Improving a minibinder against a DUF192 protein

The target is an archaeal DUF192 domain-containing protein.

Target sequence: MIKNKTTNQLITTKVIRAKSFWRQGLGLMFHKRNNLIMHFKQTKTISLHNFFVFYPLEIIILNKYREVIEINPAFKPFTFYTAKNKGSYCIELGTIDATNKVSIGDVLEF

Starting binder sequence: GLAHVQRMLRFVEDMLVRMDEEEASGEVEESAGDDPGATPEENYEFFQAFKSHLAAFRDVLKVLVPILEALQ

Here is the predicted structure of the unmutated complex.
Amino acid sequence: MIKNKTTNQLITTKVIRAKSFWRQGLGLMFHKRNNLIMHFKQTKTISLHNFFVFYPLEIIILNKYREVIEINPAFKPFTFYTAKNKGSYCIELGTIDATNKVSIGDVLEF
Amino acid sequence: GLAHVQRMLRFVEDMLVRMDEEEASGEVEESAGDDPGATPEENYEFFQAFKSHLAAFRDVLKVLVPILEALQ
């Protein structure tokens, strides 16, 4: 479950969590439309691929306080995306148009 | 293009190296919590299957790069 704590809005009930490096690298490859939270051990520059994900993703980058610091509303299949800001969490959304429900500075609960 | 394929190859090679390190350090066992619907055995089998597919993809990309270089 992902909820916007700042606005008290539910974003999604269905999400995969990836803490391990290999699952973060796998991401949503070869999955039907789904959503993913990556939790990184350290705040870092986040580089993503969308290889073998056959639908666009909406990307939310969060700091260690789970505060939204960067949004990419259209991460296209078979491309790369490198976040401009270092982050501690990355949310990939494939099942809903969720970035209209999220603004920079919002705090999310997950 | 050639540059895109080269970037994919570097990504896949780096991924395989880090997955080997993750396996050796016991972090694959720790990752079982990432999918609560899978047993630890199923989690490890999935890890091995993914690693095997990446290795096959790496080998394909390694063949493709020099072909694309020759066409430039």

All structures and effects on binding described here are computational predictions, not measurements.

1. In binding terms, the F11Y/F46L variant is predicted to be improved. The starting design cannot be placed reliably on the target, so there are no earlier contacts to compare. Binder Y11, in helix 1, now rests against target H49 and hydrogen-bonds to it, while binder L46, in helix 3, meets target W22 and L26. Tyrosine adds a hydroxyl to the ring and leucine suits a nonpolar patch, but neither mutation can be credited alone. This variant becomes the parent, the design on which further mutations are made.

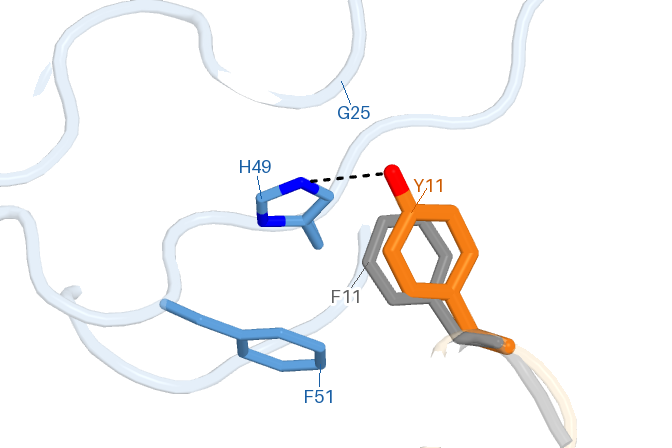
F11Y, with the old side chain in gray, the new one in orange, and target G25, H49 and F51 in blue. Only one of the repeated predictions is pictured each time, with dashes for its possible hydrogen bonds; only those that persist from model to model count as bonds in the text.

2. Variant E22K gives a predicted loss of affinity. In helix 1, the parent's glutamate lies against target F21, whereas the lysine lies against W22 and the whole binder shifts. New contacts form with target S20, R23 and F78, but binder Y11 loses its hydrogen bond and binder M15 leaves target F21 and W22. Reversing this charge seems to unsettle the seating of the helix, and the parent is kept.

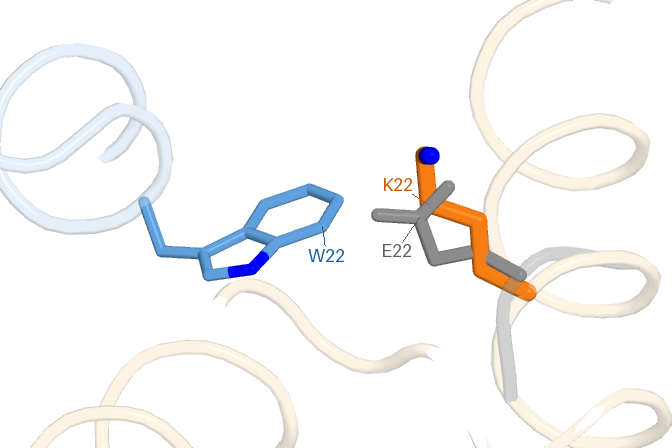
E22K beside target W22, with the old binder overlaid on the new pose.

3. Next is D34Q, and predicted affinity for the target is maintained. The aspartate, in helix 2, touches target K19 and R23 and hydrogen-bonds to S20, including its backbone. Glutamine only grazes target R17, and binder M15 loses contact with target W22. The contacts do not explain why these losses cost so little. The mutation is not carried forward.

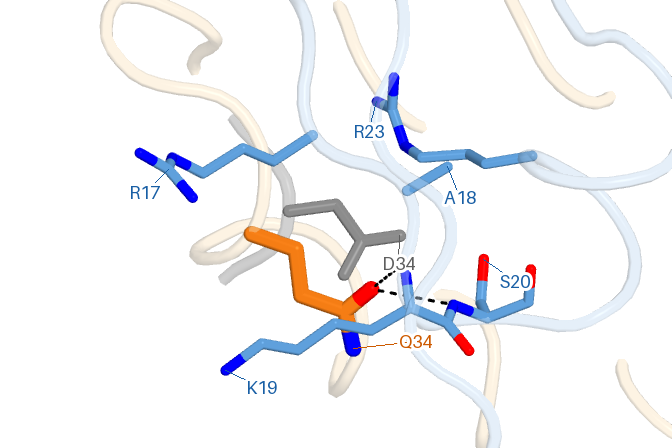
D34Q with target R17, A18, K19, S20 and R23.

4. Binding of the H53F variant is predicted to improve. Histidine at this helix 3 position touches only target F30, while phenylalanine reaches M29, F30 and F52. A fully nonpolar ring probably matches this cluster of methionine and aromatic side chains better than the smaller, polar imidazole does. H53F joins the parent.

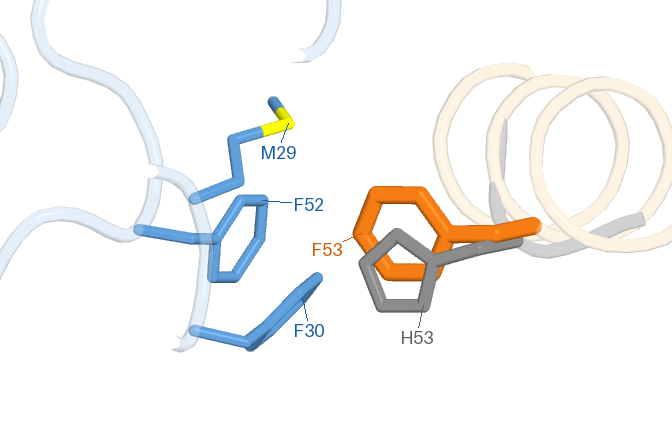
H53F with target M29, F30 and F52.

5. Variant R7H is on a par with the parent in predicted affinity. In helix 1, arginine lies along target F80 and hydrogen-bonds to T82. The shorter histidine keeps only the F80 contact, which suggests that the bond is either worth little or compensated for. The parent stays as it is.

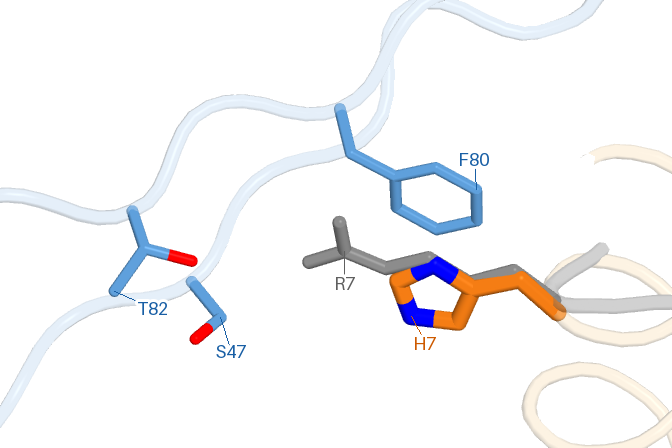
R7H with target S47, F80 and T82.

6. With S31H, computed affinity holds steady. The serine, in helix 2, touches target W22 and forms a hydrogen bond with it, whereas histidine finds no lasting partner on the target. That bond therefore appears dispensable, perhaps because water can satisfy the same groups. The parent retains serine.

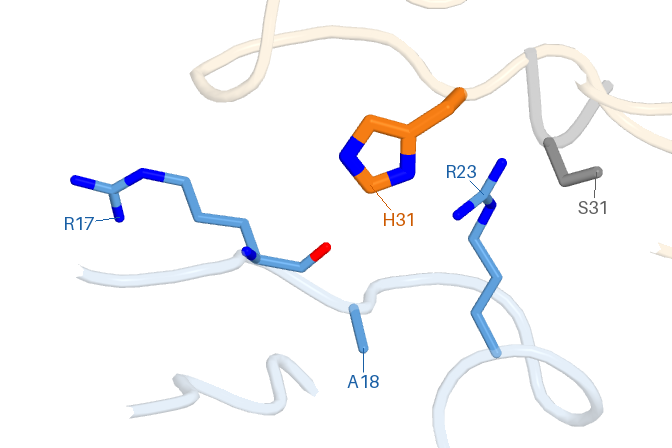
S31H near target R17, A18 and R23, with the old binder overlaid on the new pose.

7. For the R7F/F57E variant, binding is predicted to be impaired. Binder F7 keeps the contact with target F80 but cannot hydrogen-bond to T82. In helix 3, binder F57 sits against target F52, which the replacing glutamate hardly reaches. Since R7H loses the same bond without harm, exchanging a ring for a charge beside a nonpolar patch is the likelier culprit, although neither mutation is tested alone. Both are dropped.

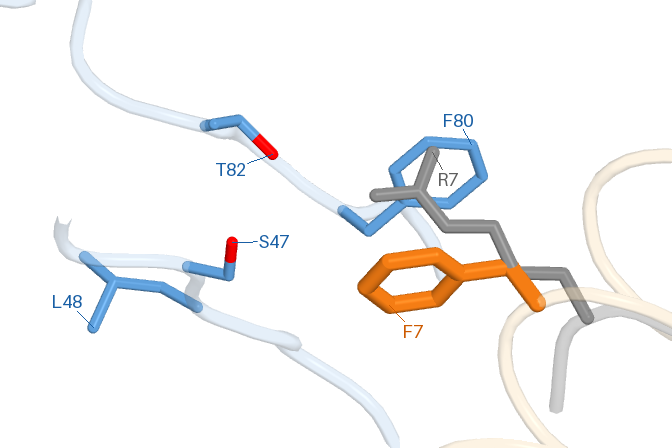
R7F with target S47, L48, F80 and T82.

8. Variant S31Y/N43L leads to lower predicted affinity. Binder position 31 trades its hydrogen bond to target W22 for contacts with K19 and S20. In helix 3, position 43 gives up a hydrogen bond to target R23, and the leucine merely brushes W22. Binder D34 also loses a bond to target S20 and its contact with R23, though binder D35 gains a salt bridge to that arginine. A disturbed polar network may be responsible, but the two mutations cannot be separated, and neither is kept.

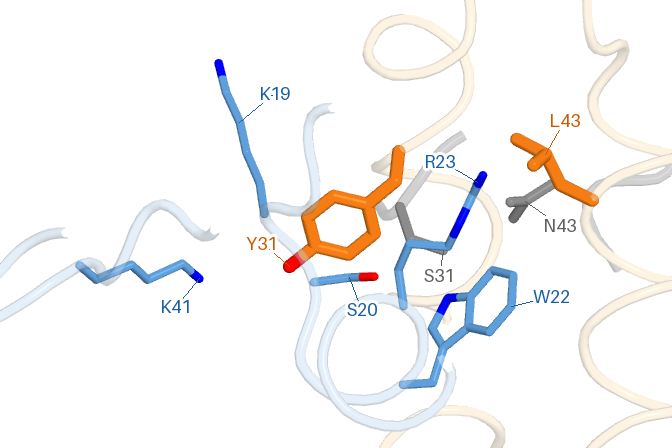
S31Y/N43L with target K19, S20, W22, R23 and K41.

9. Next is D34E, and predicted affinity for the target improves. Like aspartate, glutamate hydrogen-bonds to target S20 and to the backbone of K19 and S20, and it touches K19 and R23. Elsewhere, binder E27 gains a salt bridge to target K41, while binder S31 sits less closely against target W22. The extra methylene may let the carboxylate hold the same loop while helix 2 settles more favorably. D34E enters the parent.

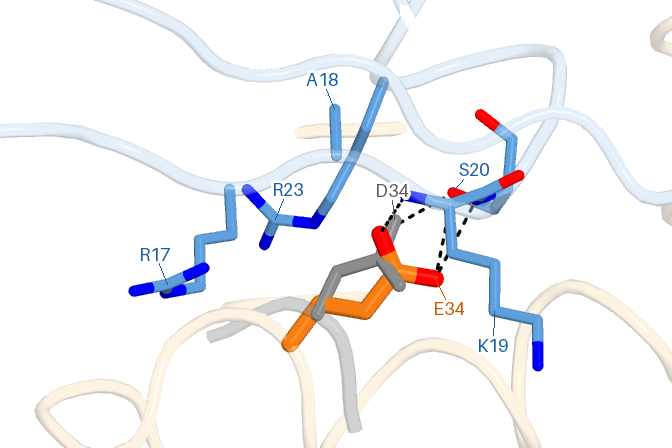
D34E with target R17, A18, K19, S20 and R23.

10. Binding of the F47M variant is predicted to be severely impaired. Both side chains contact target W22 from helix 3, but binder E22 loses its hydrogen bonds to the backbone of target F21 and W22, and binder M15 leaves target G25. New contacts from binder N43 and F50 to target W22, and a salt bridge from binder E34 to target R23, do not make up the difference. The rigid ring may brace the tryptophan in a way that flexible methionine cannot. The parent keeps F47.

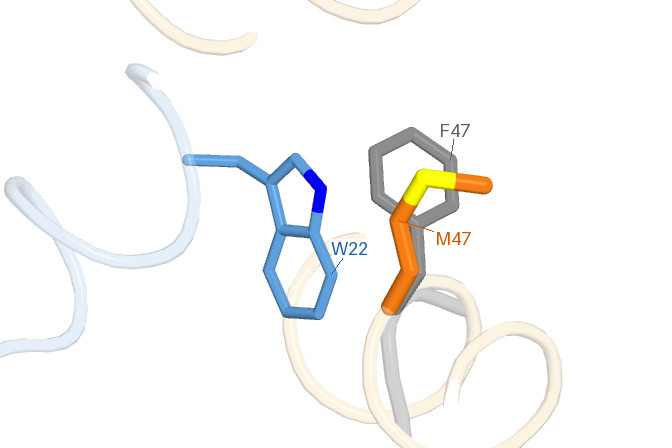
F47M beside target W22.

11. Variant E27W brings a predicted loss of affinity. This helix 2 position exchanges its salt bridge with target K41 for contact with W22, which binder F50 now also touches. Once again, binder E22 loses its bonds to the target backbone and binder M15 leaves target G25. Added aromatic contact apparently does not repay the lost polar interactions, and the mutation is discarded.

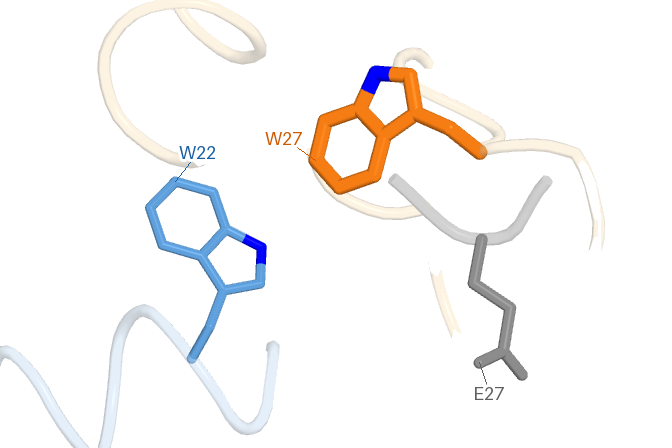
E27W beside target W22, with the old binder overlaid on the new pose.

12. With G37S/T39S, expected affinity is maintained. Both positions lie in a binder loop and make no persistent contact with the target before or after. Binder Y11 picks up a contact with target F51, to no evident benefit. Small substitutions away from the interface plausibly have little to act on, and the parent is retained.

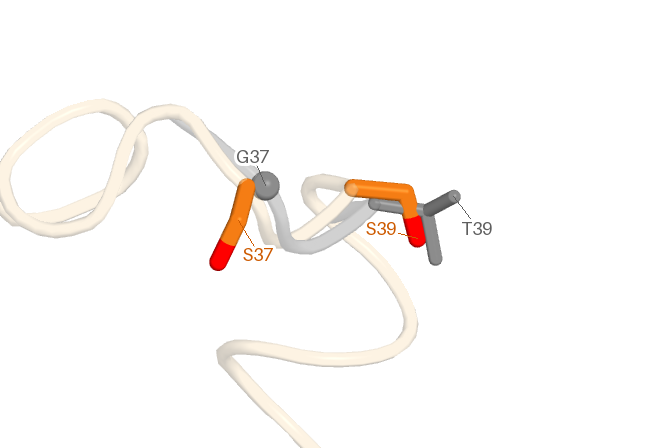
G37S/T39S, with no target residue near enough to be drawn.

13. In binding terms, the F50I variant is predicted to be impaired. From helix 3, phenylalanine spans target G25, L26 and M29, whereas isoleucine reaches only L26. Binder L46 also loses its contact with target L26. Glycine leaves room on a helix surface, and a broad, flat ring probably covers that space better than a short, branched chain. F50 stays in the parent.

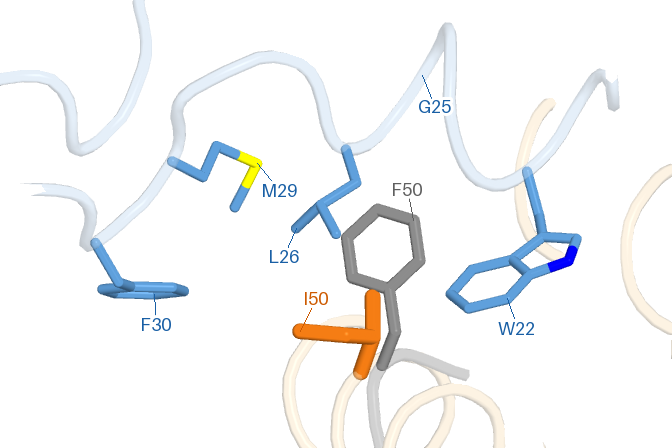
F50I with target W22, G25, L26, M29 and F30.

14. Variant D35E roughly matches the parent in predicted affinity. The loop aspartate only skims target R23, while the longer glutamate forms a salt bridge with it and a hydrogen bond to target H31. Further contacts appear with target I16, A18 and W22, but binder N43 loses its hydrogen bond to target R23. The arginine may simply be changing partners, and exposed polar pairs often gain little over contact with water. The mutation is not adopted.

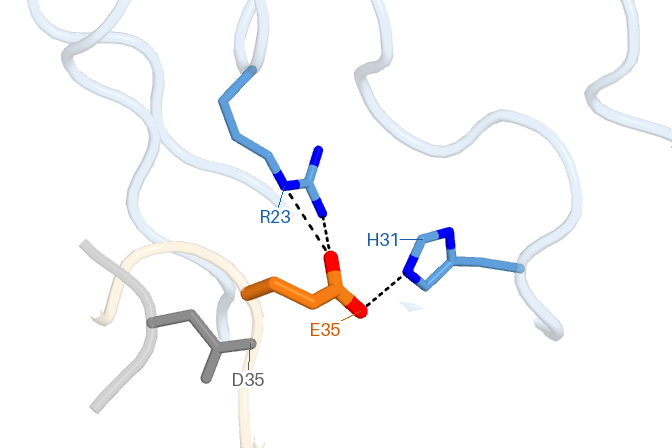
D35E with target R23 and H31.

15. Next is M15W, and computed affinity for the target stays about the same. In helix 1, methionine touches target F21 and G25, and tryptophan extends this to M29, H49 and F51. However, binder L46 loses target L26, and binder F53 loses target M29. The large ring seems to win its contacts at the expense of helix 3. The parent keeps methionine.

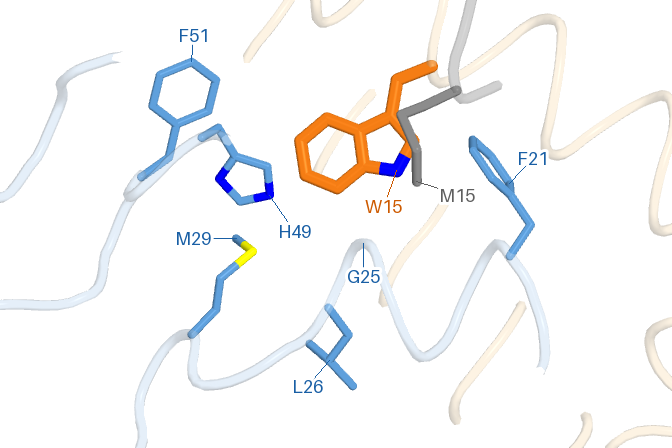
M15W with target F21, G25, L26, M29, H49 and F51.

16. Made on the current parent, the R7H variant is predicted to bind better. Here arginine contacts target F80 without bonding to T82, so histidine preserves the contact with no bond to forfeit. Binder Y11 gains a hydrogen bond to the backbone of target S47 and a contact with F51, while binder M15 moves from target G25 to H49. The compact ring may let helix 1 sit more snugly, and the contrast with variant 5 suggests that its value depends on the surrounding design. R7H is kept.

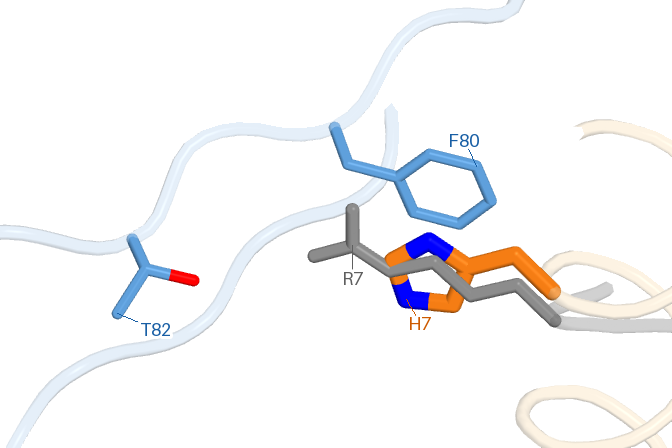
R7H with target F80 and T82.

The best design overall is R7H/F11Y/D34E/F46L/H53F. It is predicted to bind far better than the starting design, and its interface is modelled with confidence.

Final binder sequence: GLAHVQHMLRYVEDMLVRMDEEEASGEVEESAGEDPGATPEENYELFQAFKSFLAAFRDVLKVLVPILEALQ

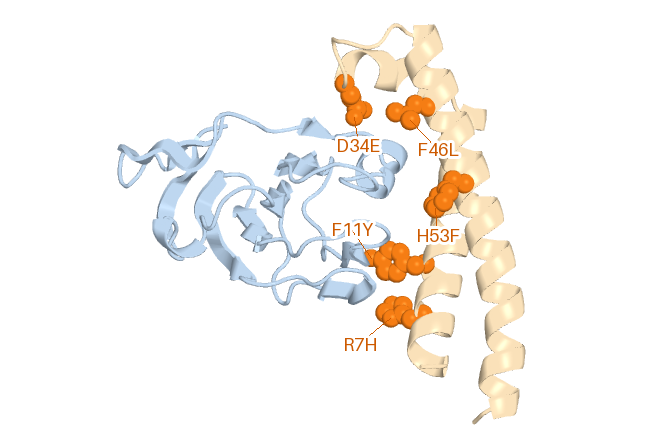
The final complex, with the target in pale blue, the binder in pale orange, and side chains that differ from the start as orange spheres.

The predictions favor a binder that covers this target's nonpolar surface with rings and places hydrogen bonds around it. On binder helix 3, that means F47 against target W22, a leucine at 46 against W22 and L26, and phenylalanines at 50, 53 and 57 across target G25, L26, M29, F30, F51 and F52. On helix 1, the favored design uses a tyrosine at 11 to contact target H49, F51 and F80 while bonding to the backbone of S47 and L48, with a compact histidine at 7 beside target F80.

Glutamates supply the favored polar anchors: binder E22 at the backbone of target F21 and W22, binder E27 at target K41, and binder E34 at the target's K19 and S20 loop. The predictions argue against replacing the rings at binder positions 47 and 50 with methionine and isoleucine respectively, reversing the charge at 22, trading the salt bridge at 27 for bulk and, less certainly, placing a charge at 57. Extra contacts offer little predicted benefit when they displace those that other residues already make.